Nanobody replacements against a Christensenella L-rhamnose mutarotase

The target was L-rhamnose mutarotase from Christensenella, possibly a single domain of it: MAKKRYMMVNELKPEHVEDYKRLHKTCMETKFNGQPQAMWDSGATETLVYIYKNFSIVYIETELELDEVFERLGKTHSNEIWQEEANPWFAVPTTFDGAQEAQYLEKIFDSTQMMNGEFNEF

The starting nanobody, numbered sequentially along the chain shown, was: QVQLVQSGGGLVQAGGSLRLSCAASVRDFSDYRMGWYRQAPGKQRELVADILRKGRTYYADSGKGRFTISRDNAKNTVYLQMNRLKPEDTAVYYCHAFRFGRDLDEAWGQGTQVTVSS

This is the structural model for those sequences.
């Protein structure tokens, strides 16, 4: 199956940016340590999270539809405790369980796709 | 620092019941996620049940339908009611308290032996 690449952005409350970064950076040393495996088990073959100002930018690669990944993730206990901790830090409520979706970033350039002759797919 | 003191274990015949208790010495007990883990000889410690800050519960498959976790925030206490016990439930049971913050706040109880005889 072809690998799919998604980019999402979520706005954080400015006073909680450091909490959000700390959760992600330290998760393997806390009760949150199941989250990387929960992402893999849900079909996200890569998950990268970046911060710009008070925005969380999430990159996901998967062979699945993204809403299937979030449905699987939303069933995990790991994600339940993760979201309980992190959800109050967002300026606008978001979920990864497929009920209310994060803001997807519009792809406006893909050099490989364009070189393969798929110019009008944006 | 959080100190956890457990009680309520012991020897019981298969089919019986036990109630484990865990009292916490802490000011903000309602901020903690509480849980019960167990460790049988030669096995790794495994999650049995969690109770979240707002009271939502989770149960591992091994005890689902037989075990009930509850919390009494006024008494700073978490409970595990274990019904229809099986010999496979024999283990040392550990209470766990966890709060995420600037400093990690995690504590384990001393452990209590539960032995289920056939």
């Amino acid at each position: 199956m072809a690998k799919k690449r998604y980019m999402m952005v979520n706005e954080l409350k400015p006073e909680h940016v450091e909490d959000y970064k700390r959760l992600h950076k330290t998760c393997m040393e806390t009760k949150f340590n199941g989250q990387p495996q929960a992402m893999w088990d849900s079909g996200a073959t890569e998950t990268l999270v970046y911060i710009y100002k008070n925005f969380s930018i999430v990159y996901i690669e998967t062979e699945l539809e993204l809403d299937e990944v979030f449905e699987r993730l939303g069933k995990t206990h790991s994600n339940e405790i993760w979201q309980e901790e992190a959800n109050p830090w967002f300026a606008v409520p978001t979920t990864f369980d497929g009920a209310q979706e994060a803001q997807y970033l519009e792809k406006i350039f893909d050099s490989t796709q364009m070189m393969n002759g798929e110019f009008n797919e944006f | 620092q959080v100190q956890l003191v457990q009680s309520g274990g012991g020897l019981v015949q298969a089919g019986g019941s036990l109630r484990l208790s865990c009292a916490a010495s802490v000011r903000d007990f309602s901020d903690y996620r509480m849980g019960w883990y167990r460790q049988a000889p030669g096995k790794q410690r495994e999650l049995v049940a969690d109770i979240l800050r707002k009271g939502r519960t989770y149960y591992a498959d091994s005890g689902k339908g037989r075990f009930t976790i509850s919390r009494d925030n006024a008494k700073n206490t978490v409970y595990l009611q274990m019904n229809r016990l099986k010999p496979e439930d024999t283990a040392v049971y550990y209470c766990h308290a966890f709060r995420f913050g600037r400093d990690l706040d995690e504590a384990w109880g001393q452990g209590t032996q539960v032995t289920v005889s056939s």

All structures and changes in binding came from prediction, and none was measured.

Trial 1 made the replacement R53P in the nanobody's CDR2. R53 had formed salt bridges with the target's E84 and E85, and also packed and hydrogen-bonded against E84. Had R53P been adopted, the target was predicted to be held far more weakly, so the starting design remained the template, the best design so far. The variant had no reliable modelled position on the target. Losing the charge pairs and the backbone NH, which proline lacks, may have left this loop poorly anchored.

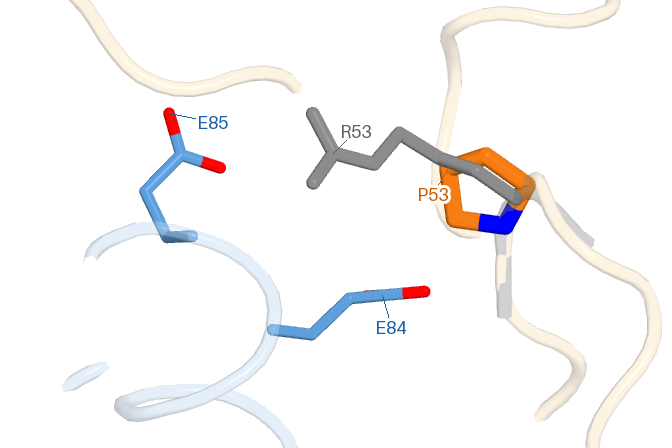
R53P laid onto the template's pose near the target's E84 and E85, with the old side chain gray, the new one orange and target residues blue. In every panel, a dashed line is a polar contact in that particular model; the text follows the consensus of the predictions, so the two can differ.

Trial 2 tested R33F in CDR1, where the arginine had paired with the target's E84 and E85, rested on I81 and hydrogen-bonded to its backbone. In this binder, R33F boosted predicted binding, and the variant became the template. F33 lay against the target's K31, I81 and E84. A ring covering the isoleucine and the carbon stems of two charged residues was apparently worth more than the salt bridges.

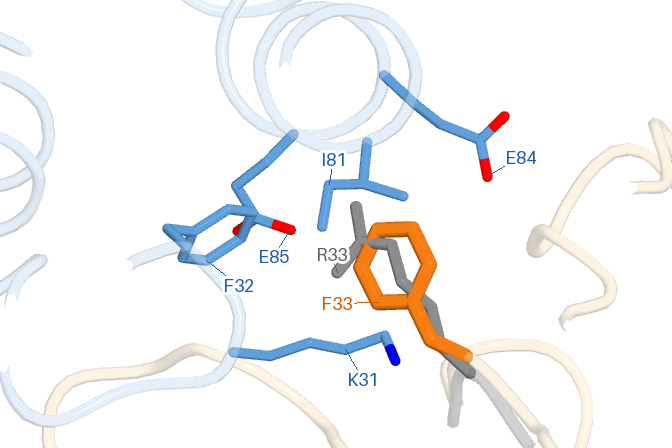
R33F with the target's K31, F32, I81, E84 and E85.

Trial 3 introduced G101V in CDR3, at a glycine whose backbone had hydrogen-bonded to the target's R22. The variant was computed to be a weaker binder than the template and was dropped. The backbone of V101 bonded to the target's E85 instead, while the nanobody's F100 took over the bond to R22. This suggested that the branched side chain had pushed the loop into a less favorable shape.

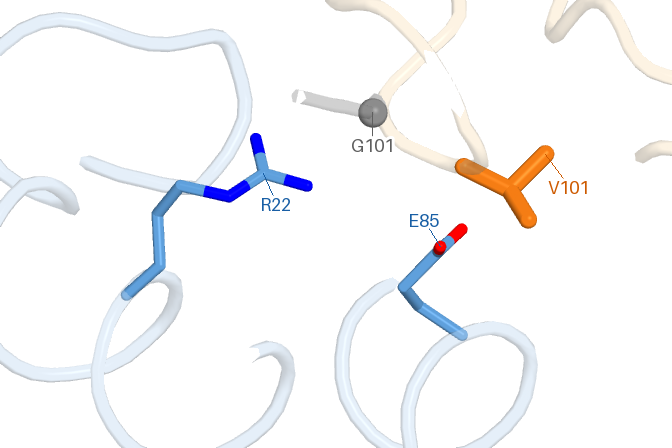
G101V with the target's R22 and E85.

Trial 4 was F100W, also in CDR3. F100 had nestled among the target's R22, L23, F32, E85 and W89. Predicted binding by the variant trailed far behind that of the template. No dependable complex emerged, perhaps because the larger indole did not fit a hollow that a phenyl ring already filled.

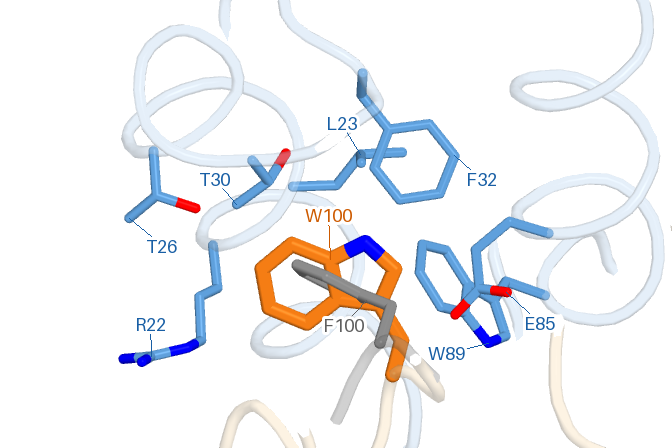
F100W with the target's R22, L23, T26, T30, F32, E85 and W89.

Trial 5 combined Y58A in CDR2 with F98V in CDR3. Y58 had leaned on the target's H77, and F98 on the loop residues T30, K31 and F32. With both replacements, the target was expected to be held much more weakly, and the pair was discarded. The variant's placement was uncertain. Removing two rings probably cost considerable packing, though the share of each could not be separated.

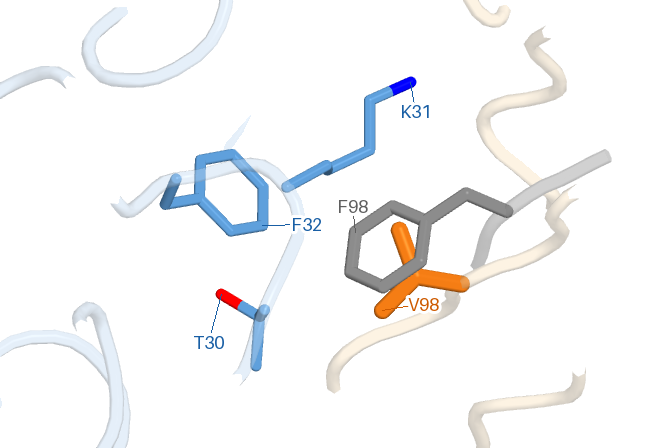
F98V with the target's T30, K31 and F32.

Trial 6 changed the same CDR3 phenylalanine alone, as F98M, again at the contact with the target's T30, K31 and F32. The replacement sharply reduced predicted binding and was not kept. The model gave no trustworthy pose. Methionine is hydrophobic but flexible, so the target loop seemed to need the flat, rigid face of a ring.

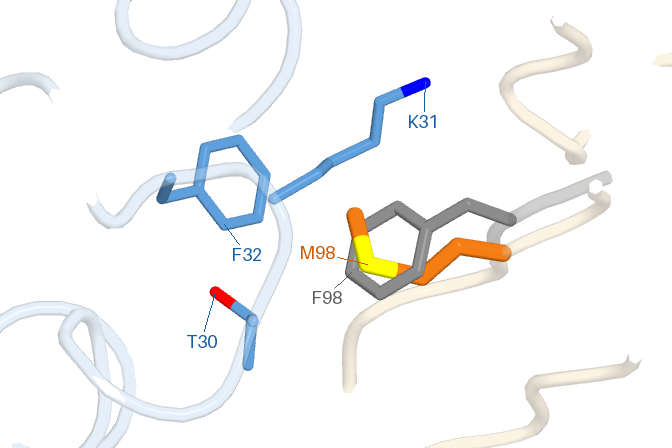
F98M with the target's T30, K31 and F32.

Trial 7 made D50Y in CDR2. D50 had formed a salt bridge with the target's K31 and had both touched and hydrogen-bonded to H77. The variant was modelled as a far weaker binder than the template and was set aside. It could not be placed with confidence. Tyrosine removed the lysine's countercharge and may also have crowded the site.

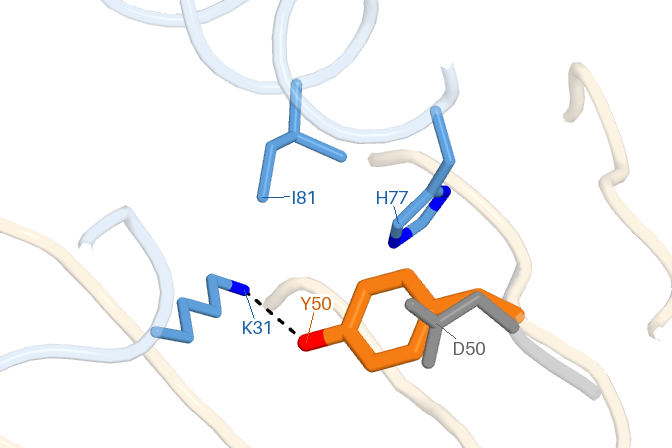
D50Y with the target's K31, H77 and I81.

Trial 8 tested K54S in CDR2, where the lysine had only grazed the target's E84. Predicted binding by the variant surpassed that of the template, and it became the new template, carrying F33 and S54. The serine hydrogen-bonded to E84 through both its backbone and its side chain. A short hydroxyl probably suited this close approach better than a long, mobile amine.

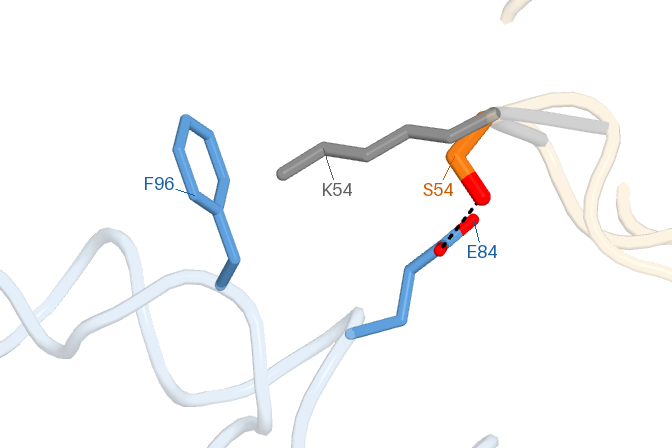
K54S with the target's E84 and F96.

Trial 9 reversed a CDR3 charge with R102E. R102 had made only marginal contact with the target's R22. Had the replacement been adopted, the target was expected to be held about equally tightly, so the template kept R102. E102 packed against R22 but formed no salt bridge, which may explain why the complementary charge brought no clear gain.

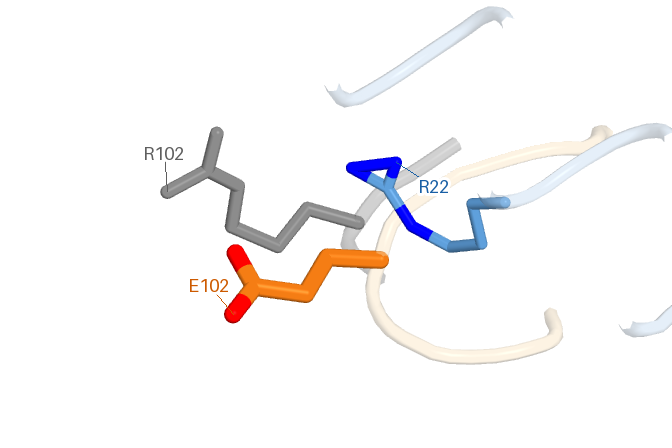
R102E with the target's R22.

Trial 10 was D50G, at the CDR2 aspartate that linked the target's K31 and H77. In this binder, it greatly reduced predicted binding and was rejected. No convincing pose was found. Since glycine could not crowd the site, this result and D50Y together pointed to the loss of the carboxylate's interactions as the likely cause.

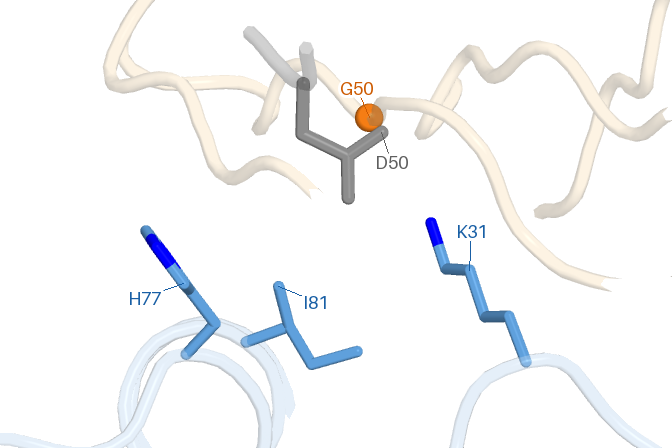
D50G with the target's K31, H77 and I81.

Trial 11 placed F100H in CDR3, replacing the ring that touched the target's R22, L23, F32, E85 and W89. The variant was predicted to be much weaker than the template and went no further. H100 still reached R22, L23 and F32 but lost E85 and W89, while the nanobody's R102 settled against R22. The smaller, more polar ring probably filled this partly hydrophobic hollow poorly.

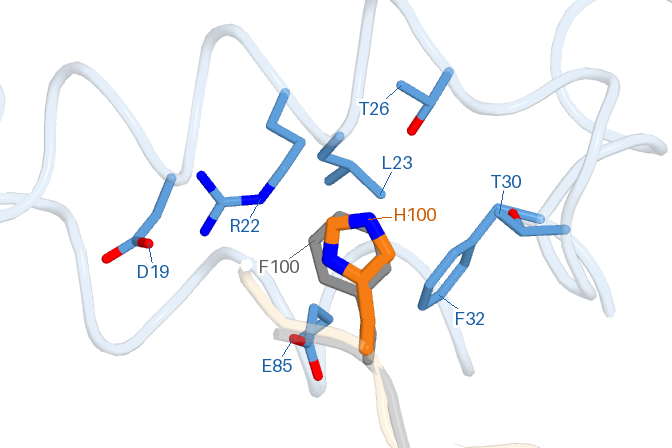
F100H with the target's D19, R22, L23, T26, T30, F32 and E85.

Trial 12 tried S54R at the CDR2 serine that made two hydrogen bonds to the target's E84. Computed binding by the variant fell below that of the template, so S54 stayed. R54 merely brushed E84, as the original lysine had. Both long, positive side chains thus appeared less useful here than a small hydrogen-bond donor, despite the nearby acid.

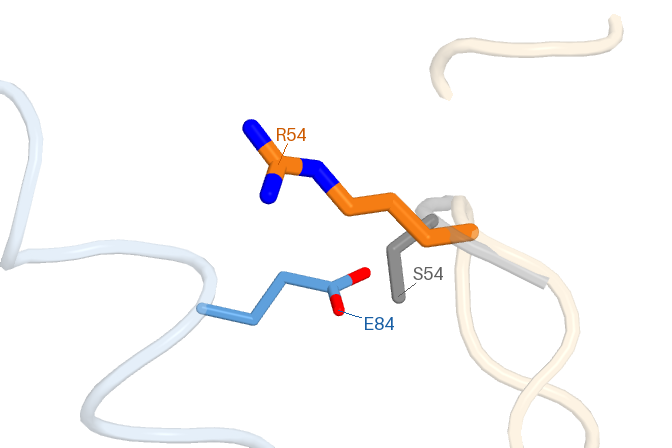
S54R with the target's E84.

Trial 13 made L52N in CDR2. L52 had rested on the target's E80, I81 and E84, along one face of a helix. With this replacement, the target was predicted to be held far more weakly, and the template was unchanged. The complex was too uncertain to read contacts from. Asparagine is close to leucine in size, so its polarity was the likelier problem against I81.

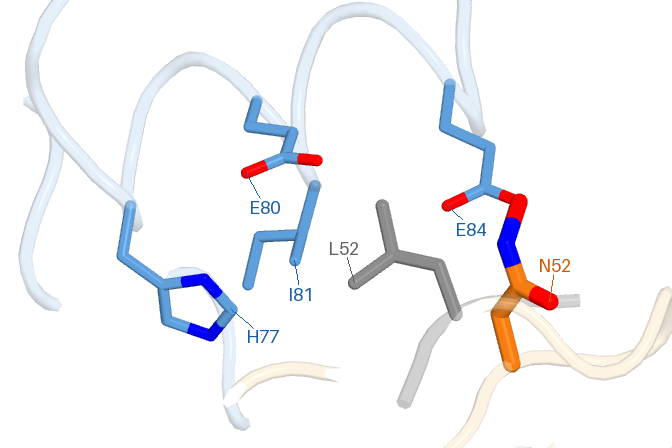
L52N with the target's H77, E80, I81 and E84.

Trial 14 paired R53H in CDR2 with F100R in CDR3. R53 had bridged the target's E84 and E85, and F100 had occupied the hollow lined by R22, L23, F32, E85 and W89. Together they cut predicted binding severely, and neither was kept. The variant had no reliable pose. Weakened charge pairing or a positive charge beside the target's R22 could each have contributed.

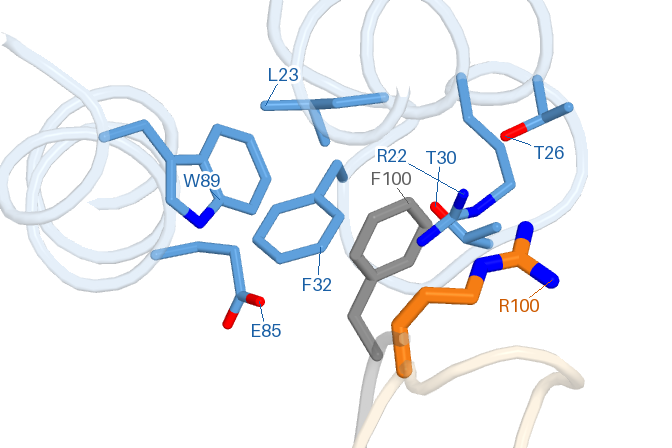
F100R laid onto the template's pose, with the target's R22, L23, T26, T30, F32, E85 and W89.

Trial 15 tested H96A at the base of CDR3, where the histidine had scarcely reached the target's K31. The variant was computed to be far weaker than the template and was abandoned. Its position on the target was unresolved. So slight a contact did not explain the loss, and H96 may instead have supported the shape of CDR3.

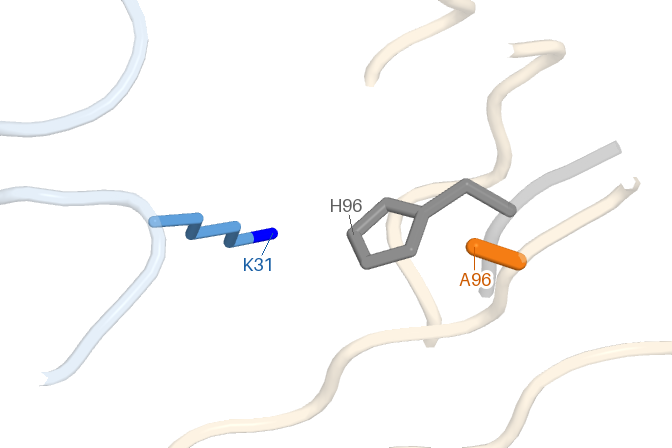
H96A with the target's K31.

Trial 16 was L52F, at the CDR2 leucine lying on the target's E80, I81 and E84. Predicted binding by the variant lagged well behind that of the template, which kept L52. F52 touched the same three residues, and the nanobody's L47 gained contact with the target's H77, but the nanobody's R53 lost its packing and salt bridge with E84. The bulkier ring probably disturbed the seating of the loop, so size seemed to matter here as well as hydrophobicity.

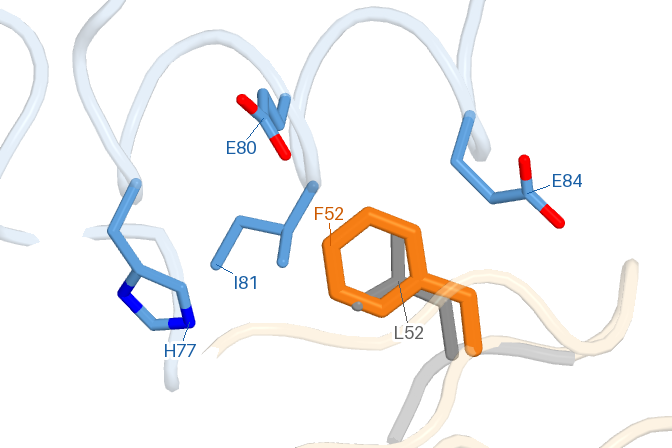
L52F with the target's H77, E80, I81 and E84.

Trial 17 combined two CDR2 replacements, D50R and S54N. D50 had engaged the target's K31 and H77, and S54 had hydrogen-bonded to E84. Had the pair been adopted, the target was expected to be held much more weakly, so both were dropped. No credible complex was modelled. A positive charge facing K31 was a plausible cause, in line with the other D50 variants, but the effect of S54N was not isolated.

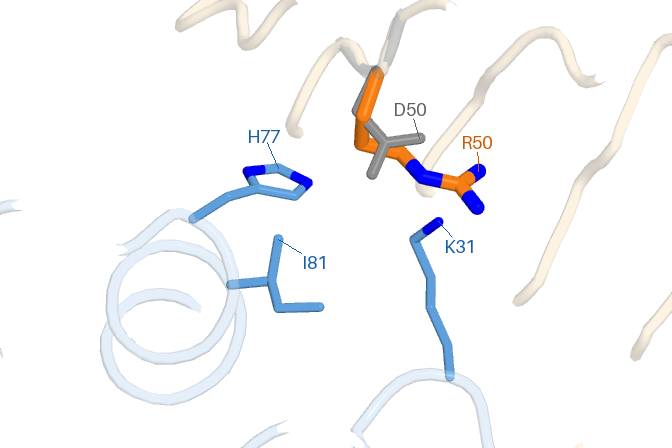
D50R laid onto the template's pose, with the target's K31, H77 and I81.

Trial 18 joined R53I in CDR2 with F98L in CDR3. R53 had paired with the target's E84 and E85, while F98 had covered T30, K31 and F32. In this binder, the two greatly reduced predicted binding and were not carried forward. The pose was again uncertain. The loss of the F98 ring might have sufficed, as with F98M, so the trial said little about isoleucine at position 53.

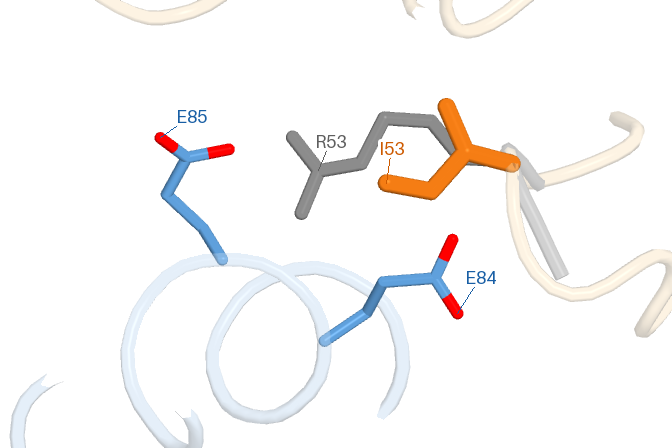
R53I laid onto the template's pose, with the target's E84 and E85.

Trial 19 combined R53P in CDR2 with R102E in CDR3. R53 had formed salt bridges and hydrogen bonds at the target's E84 and E85, and R102 had lightly touched R22. The variant was predicted to be a stronger binder than the template and replaced it. P53 packed on the target's E84, E102 lay against R22, and the nanobody's F33 gained contact with the target's F32. R53P had been very damaging in the starting design and R102E alone roughly neutral, so the gain appeared to depend on context. With F33 and S54 now holding E84, the loop may have been able to spare the arginine and benefit from proline's rigidity, though neither replacement could be credited alone.

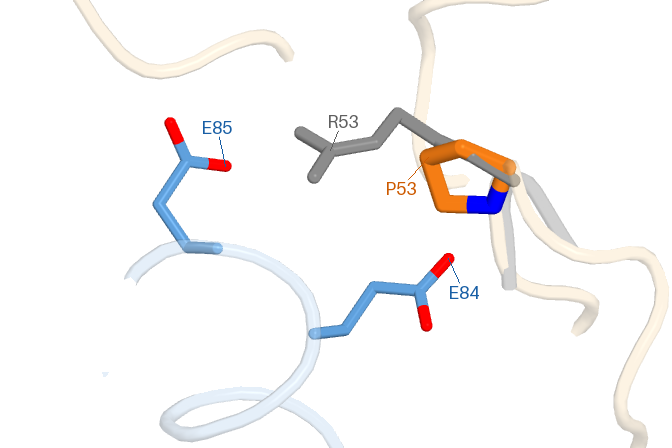
R53P with the target's E84 and E85.

That variant, carrying R33F, R53P, K54S and R102E, was the best design overall, with a confidently modelled interface and predicted binding far better than at the start. Its sequence was: QVQLVQSGGGLVQAGGSLRLSCAASVRDFSDYFMGWYRQAPGKQRELVADILPSGRTYYADSGKGRFTISRDNAKNTVYLQMNRLKPEDTAVYYCHAFRFGEDLDEAWGQGTQVTVSS

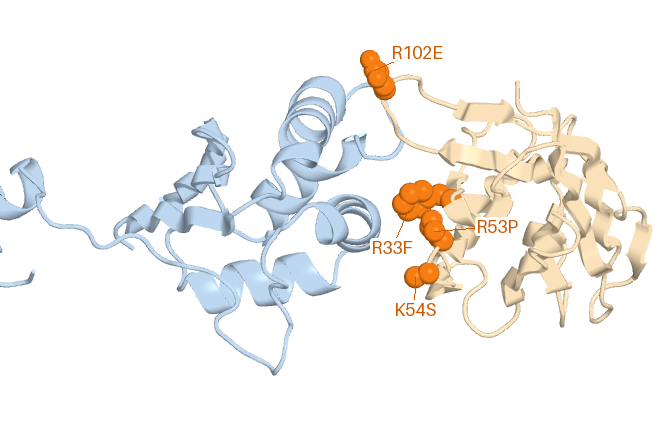
The whole final complex, with the target pale blue, the nanobody pale orange and the side chains that differ from the start as orange spheres.

The predictions favored closely fitted hydrophobic side chains at four nanobody positions: F100 in the hollow around the target's L23, F32 and W89, F98 on the loop from T30 to F32, F33 between that loop and I81, and L52 on the helix bearing E80, I81 and E84. They also favored an acid at position 50 for the target's K31 and H77, and a small hydrogen-bond donor at 54 for E84. H96 and G101 were best left in place. P53 was favored only in the company of F33, S54 and E102. The nanobody's Y37, Y58 and L104 contacted the target's K31, H77 and T30 respectively, but were never tested individually.

The predictions argued against larger or more polar residues at 52 and 100, against losing the ring at 98 or the carboxylate at 50, and against long, positive side chains at 54. Although the target's helix was acidic, the favored design met it with packing and short hydrogen bonds, having given up the positive charges at 33, 53 and 54.